# Fitting a minibinder to a Thermus thermophilus secretion protein

The starting design is an 80-residue helical minibinder that rests its second and fourth helices against strands and loops of the target, a type II secretion system protein from Thermus thermophilus. Every structure and binding effect described here is computed, not measured.

Target sequence: MYDPLSDAVSRTEGYLKQVRAKAMATTSAYRVSVNGNRLEAAYAGTCRSPSFTPDPALQMELPQGVSAALTPGGAALCFTSRGLLMLLNGGSYTGEPILTLRDTPGRSKALKLLLGGGVVRQ

Starting binder: MKTKEERIEYLKSLAKTADEDELQLIRLAISAVESSPESDEAGQKSYVKLLQGILKMLKKGKSFEDVYEKQMERLQKAAQ

A model of the two together, with the target as the first chain:
Amino acid sequence: MYDPLSDAVSRTEGYLKQVRAKAMATTSAYRVSVNGNRLEAAYAGTCRSPSFTPDPALQMELPQGVSAALTPGGAALCFTSRGLLMLLNGGSYTGEPILTLRDTPGRSKALKLLLGGGVVRQ
Amino acid sequence: MKTKEERIEYLKSLAKTADEDELQLIRLAISAVESSPESDEAGQKSYVKLLQGILKMLKKGKSFEDVYEKQMERLQKAAQ
């Protein structure tokens, strides 16, 4: 049975793996931000850079009726050139980041982002 | 500190006064301790000691990128 929310989770998982792989292949840091129903990637020399350059090839729109949010709110993900994950703008948050996808009826599914760079469905 | 939970709470207490760089290092240590079996007290203790040493290197002026990668490498080797 087709489930648009589950499809969105699969596409998001693949997108995150793709961004991580590009960070390693290009020896660059890649930041992923959630912007409404889009995931947006940008690169820099390191995750600590004050500015990042958007990568238009790594922009992904979520399926219609699906939105995403990061926990903690206002944070962004950053893959290092070695594929490790740093949390940007996470304040004093000490847990692993969570990416939550939610559809219009209000169902949700989540991905846990491991600091070693892996992604685990919840 | 005798339990896994107590070690995690200690690491979280360091995070309350940490700057951004220290927070990234503390998050790695918390993840390592949380992933350790409850029975592996020696491993849990070693991850805390590793963090303390890494934080000293950072405060002595070592490059953040170098200390972050060193901590991750040591954590990965200790997990084998």

The binder's Gln24, Leu28, Phe64, Tyr68 and Met72 meet a greasy patch formed by the target's Leu84, Met86 and Leu115. Around it, the binder's Asp21 and Glu65 pair with the target's Arg48. Each candidate introduces substitutions into the baseline, the best binder so far.

## 1. Ile30Val

The binder's Ile30 leans on the target's Thr94. What does Ile30Val, the removal of one carbon, do?

Predicted binding is weaker, and the candidate cannot be placed confidently on the target. Valine probably falls short of the threonine. The starting design remains the baseline.

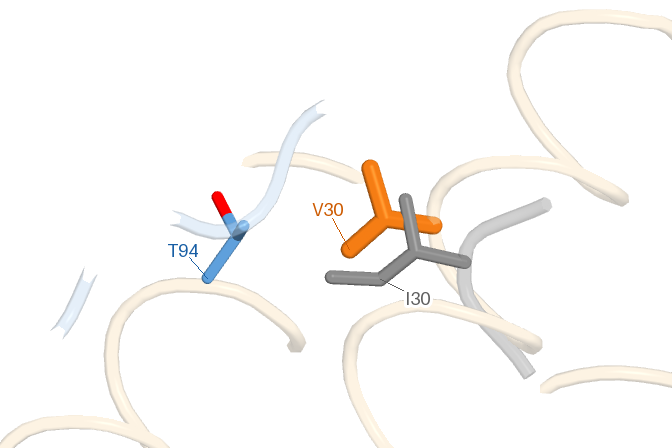
Ile30Val beside the target's Thr94, with the old side chain gray, the new one orange and target residues blue. Only one of the repeated predictions is pictured each time, with dashes for its possible hydrogen bonds; some don't hold up in repeat predictions, and the text doesn't count them.

## 2. Lys12Tyr

Lys12, on the first helix, only grazes the target's Thr94. How does Lys12Tyr fare?

It brings a large predicted loss and leaves the binding position uncertain. So faint an original contact does not explain the drop. Lysine stays.

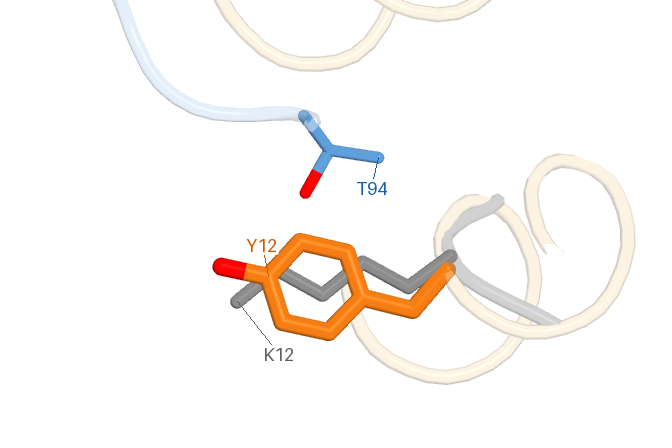
Lys12Tyr laid onto the baseline's pose, near the target's Thr94.

## 3. Glu69Ala

Glu69 lies against the target's Arg82 and forms a salt bridge with it. What follows from Glu69Ala?

The substitution is predicted to be harmful and is dropped. No dependable complex emerges, probably because alanine offers the arginine neither charge nor reach.

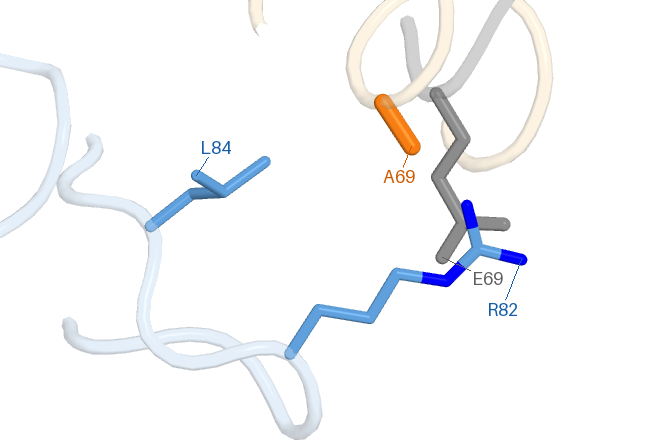
Glu69Ala with the target's Arg82 and Leu84.

## 4. Leu23Phe + Glu69Lys

Leu23 touches the target's Ser92, while Glu69 pairs with its Arg82. What happens with Leu23Phe + Glu69Lys?

Predicted binding is much weaker, so the baseline stands. The model settles on no clear arrangement. Lysine would face a like charge and phenylalanine may crowd the loop, but their effects cannot be separated.

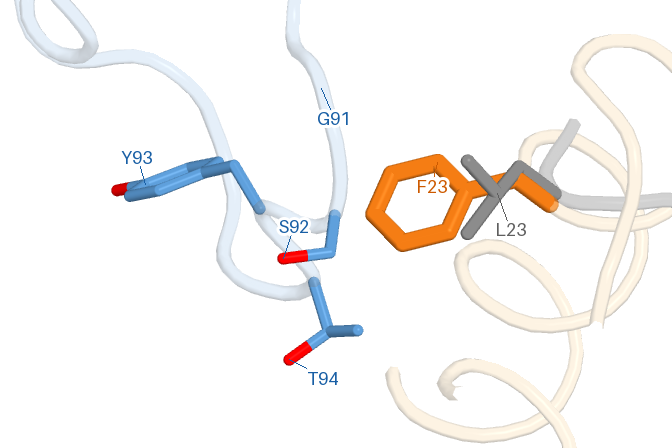
Leu23Phe laid onto the baseline's pose, beside target residues Gly91 to Thr94.

## 5. Tyr68Val

Tyr68 covers the target's Leu84 and Met86 and hydrogen-bonds to the backbone of its Leu85. Is Tyr68Val a useful exchange?

It is computed to be strongly unfavorable, with no reliable placement. Valine lacks both the broad ring and the hydroxyl, so it likely gives up packing and hydrogen bonding together. Tyrosine is retained.

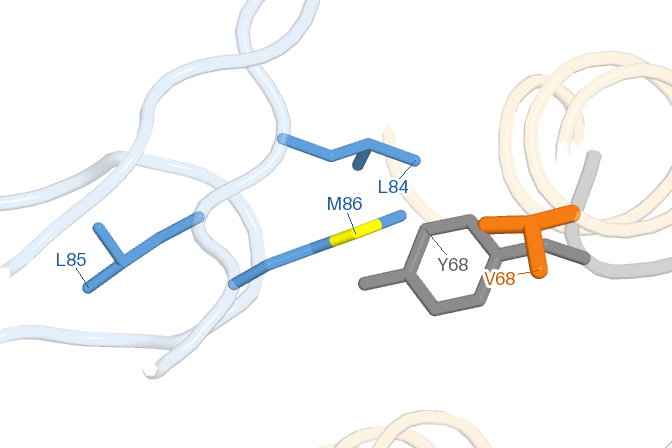
Tyr68Val against the target's Leu84, Leu85 and Met86.

## 6. Arg27Tyr + Glu69Gln

Arg27 runs along the target's Leu87 and hydrogen-bonds to its backbone at Gly91 and Tyr93; Glu69 bridges to the target's Arg82. Where does Arg27Tyr + Glu69Gln lead?

To a steep predicted loss and a doubtful pose, and neither is kept. Tyrosine cannot reproduce arginine's array of hydrogen-bond donors, and glutamine is uncharged. Either could be responsible.

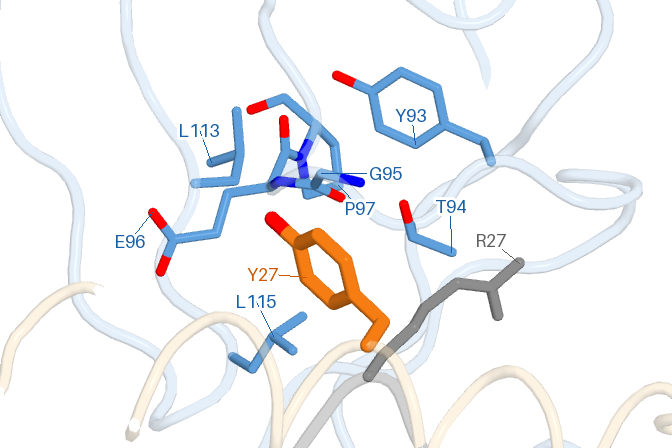
Arg27Tyr laid onto the baseline's pose, near the target's Tyr93, Thr94 and Leu115.

## 7. Gln24Glu + Glu65Ala

Gln24 contacts the target's Met86 and hydrogen-bonds to the backbone of its Leu87, and Glu65 pairs with its Arg48. What comes of Gln24Glu + Glu65Ala?

The pair is predicted to be very harmful and is set aside. Although the complex is uncertain, a plausible reading is that one substitution puts charge beside the greasy patch while the other deletes a salt bridge.

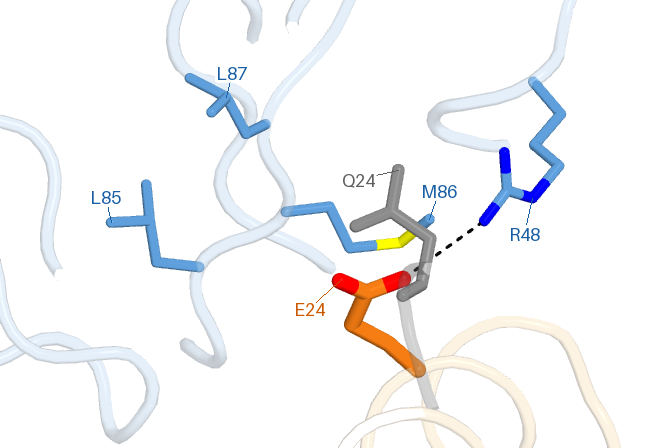
Gln24Glu with the target's Arg48, Met86 and Leu87.

## 8. Glu20Gln + Gln24Asn + Phe64Ile

Glu20 brushes the target's Leu87 and Asn89, Gln24 meets its Met86 and Leu87, and Phe64 rests on its Arg48 and Met86. Do the conservative substitutions Glu20Gln + Gln24Asn + Phe64Ile matter?

Together they give a predicted loss, without a trustworthy pose. Asparagine may be too short for the backbone bond, or isoleucine may cover less than the ring did. None is carried forward.

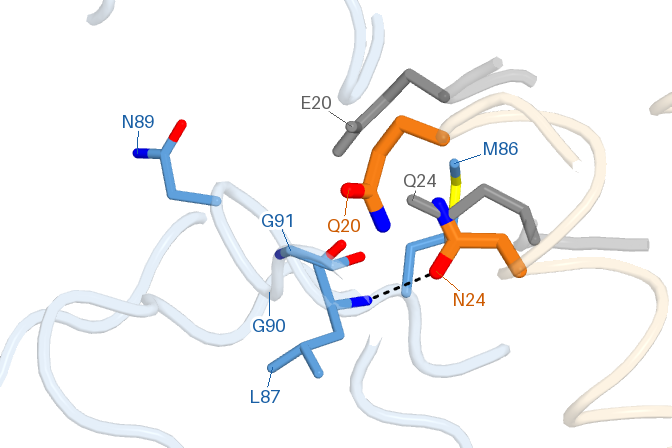
Glu20Gln and Gln24Asn near the target's Met86, Leu87 and Asn89.

## 9. Lys12Trp + Gln24Arg + Phe64His

Lys12 skims the target's Thr94, while Gln24 and Phe64 share its Met86. How does Lys12Trp + Gln24Arg + Phe64His compare with the baseline?

Predicted binding is weaker, and the candidate is discarded. Its docking is unresolved. A charged arginine and a polar histidine may suit the methionine poorly, though no single cause can be assigned.

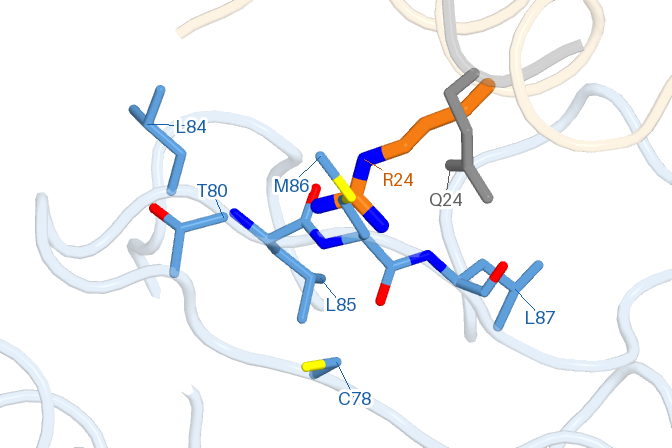
Gln24Arg laid onto the baseline's pose, beside target residues Leu84 to Leu87.

## 10. Ala15Asn

Ala15 makes only glancing contact with the target's Thr94. What is the effect of Ala15Asn?

A large predicted loss results, with no convincing complex, so alanine stays. The contact alone explains little; asparagine may need more room or support the helix less well.

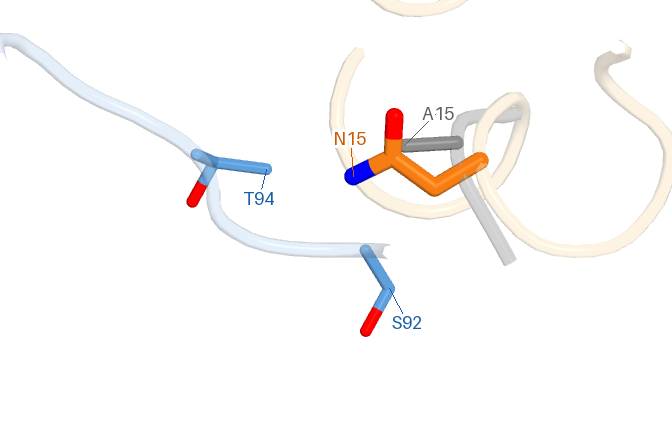
Ala15Asn near the target's Ser92 and Thr94.

## 11. Ser31Leu

Ser31 sits just within reach of the target's Glu96 and Leu115. What does the larger, greasier Ser31Leu do here?

It is computed to be unfavorable and is not adopted. The binder's position becomes uncertain, perhaps because the gap is too narrow for leucine.

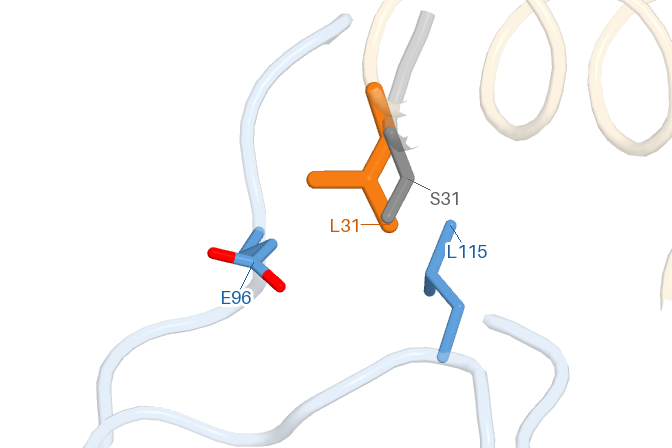
Ser31Leu with the target's Glu96 and Leu115.

## 12. Leu23His

Leu23 nestles against the target's Ser92. How does Leu23His turn out?

Predicted binding is far weaker, with no well-defined pose, and leucine remains. Both this candidate and the one containing phenylalanine here fare badly, suggesting that a flat ring fits this spot poorly.

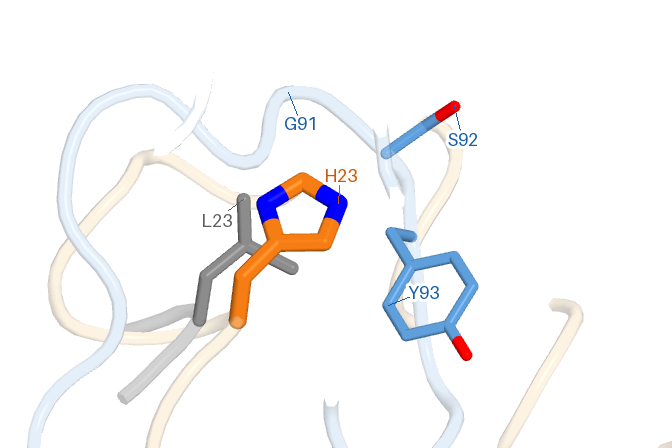
Leu23His beside the target's Gly91, Ser92 and Tyr93.

## 13. Ala15Glu + Glu69Asp

Ala15 lies at the fringe of the target's Thr94, and Glu69 reaches its Arg82. What about Ala15Glu + Glu69Asp?

The combination is predicted to be severely harmful and is rejected. It cannot be docked with confidence. Aspartate keeps the charge but shortens the reach, while position 15 again grows beyond alanine, so either may contribute.

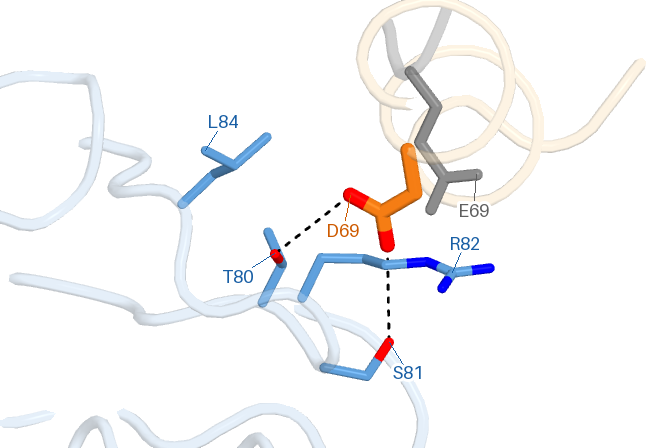
Glu69Asp with the target's Arg82 and Leu84.

## 14. Ser31Ala

Ser31 makes only light contact with the target's Glu96 and Leu115. What happens when Ser31Ala removes its hydroxyl?

There is a predicted gain, and this candidate becomes the baseline. Ala31 sits snugly against the target's Glu96, and the binder's Met72 now also reaches the target's Leu115. Unlike leucine, alanine probably lets the surfaces settle together, and it favors a helix more than serine does.

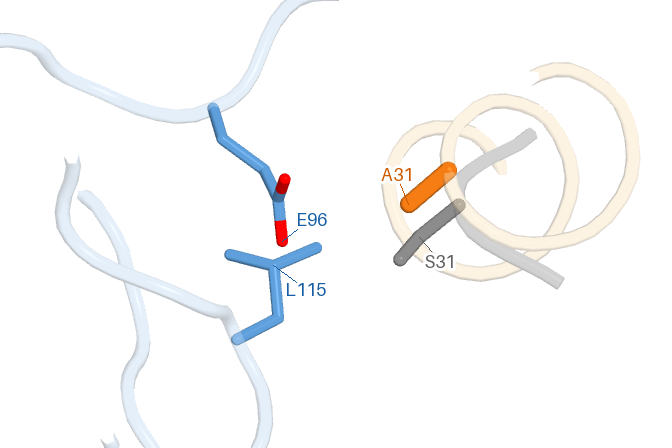
Ser31Ala with the target's Glu96 and Leu115.

## 15. Glu20Asp + Ser35Arg

In this baseline, Glu20 grazes the target's Asn89 and Ser35 has no lasting target contact. How does Glu20Asp + Ser35Arg perform?

Predicted binding is stronger, and both join the baseline. Asp20 makes no persistent contact, whereas Arg35 forms a salt bridge with the target's Glu96, despite the like charge of the target's Lys112 nearby. That bridge is the likeliest cause, although neither substitution is tested alone.

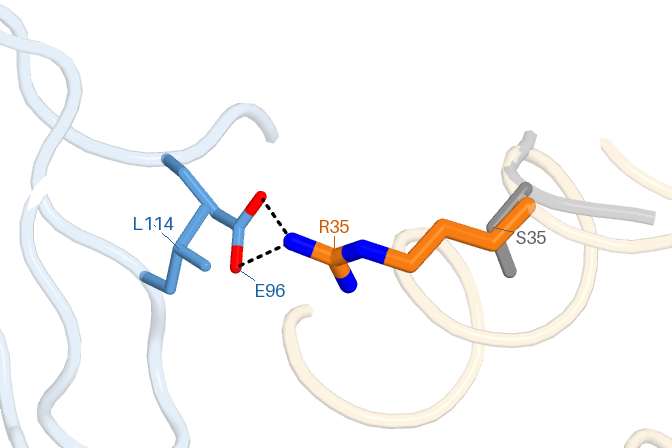
Ser35Arg near the target's Glu96 and Leu114.

## 16. Lys12Tyr + Phe64Ile + Glu69Ala

Lys12 now presses against the target's Thr94, Phe64 against its Arg48 and Met86, and Glu69 still pairs with its Arg82. What does Lys12Tyr + Phe64Ile + Glu69Ala do in this setting?

It is computed to be highly unfavorable, with no credible placement, and the baseline holds. Lys12Tyr and Glu69Ala each give a predicted loss alone and probably still do here; the share of Phe64Ile is unknown.

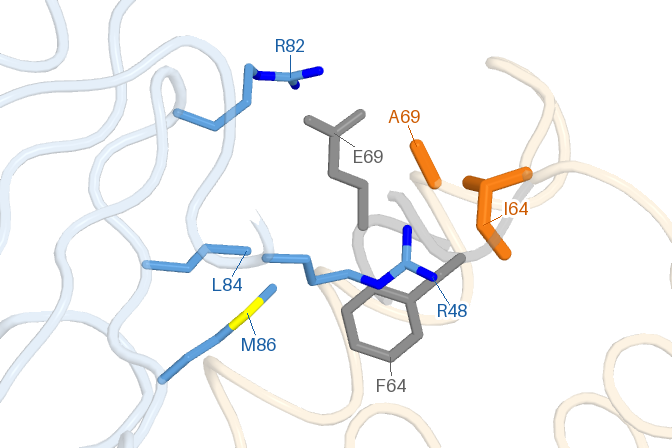
Phe64Ile and Glu69Ala laid onto the baseline's pose, facing the target's Arg48, Arg82, Leu84 and Met86.

## 17. Glu41Leu + Ile54Glu + Met72Phe

Glu41 and Ile54, on the third helix, make no sustained target contact, while Met72 touches the target's Leu84. What results from Glu41Leu + Ile54Glu + Met72Phe?

The trio is predicted to be helpful and is kept. Leu41 and Glu54 still do not engage the target, but Phe72 spans its Leu84 and Gly116. A flat ring may lie well against glycine, which has no side chain, though indirect effects of the other two cannot be excluded.

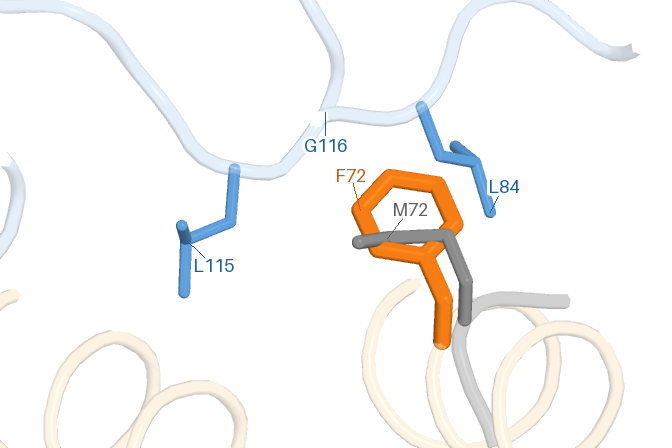
Met72Phe with the target's Leu84, Leu115 and Gly116.

## What this target wants

The best design carries Glu20Asp + Ser31Ala + Ser35Arg + Glu41Leu + Ile54Glu + Met72Phe. Its modelled interface is confident, and its predicted binding is much stronger than the starting design's.

Final binder: MKTKEERIEYLKSLAKTADDDELQLIRLAIAAVERSPESDLAGQKSYVKLLQGELKMLKKGKSFEDVYEKQFERLQKAAQ

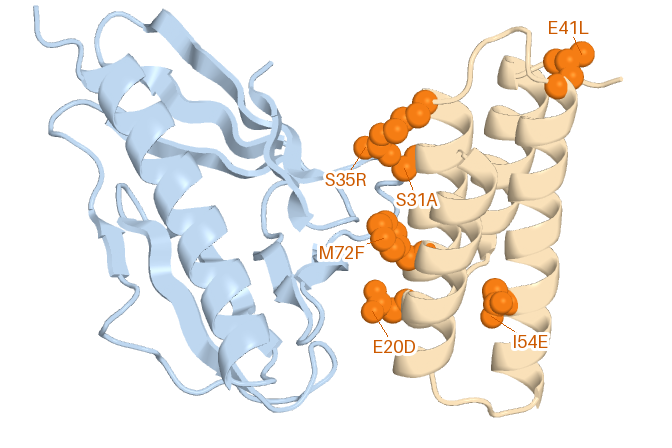
The final complex, with the target pale blue, the binder pale orange and side chains that differ from the start as orange spheres.

The predictions favor a hydrophobic center, with the binder's Phe64, Tyr68 and Phe72 over the target's Met86 and Leu84, and binder Leu28 on target Leu115. They also favor hydrogen bonds from the binder's Gln24, Arg27 and Tyr68 to the target's backbone. At the rim, they favor opposite charges: binder Asp21 and Glu65 for target Arg48, Glu69 for Arg82, and Arg35 for Glu96. Support for binder positions 24, 27, 35, 64, 65 and 72 comes from modelled contacts and combined substitutions, and for 21 and 28 from contacts alone.

Elsewhere on the binder, the predictions favor small alanines at 15 and 31 and the full reach of isoleucine at 30. They argue against rings at 12 or 23, leucine at 31, trading Tyr68 for a small side chain, and giving up the glutamate at 69.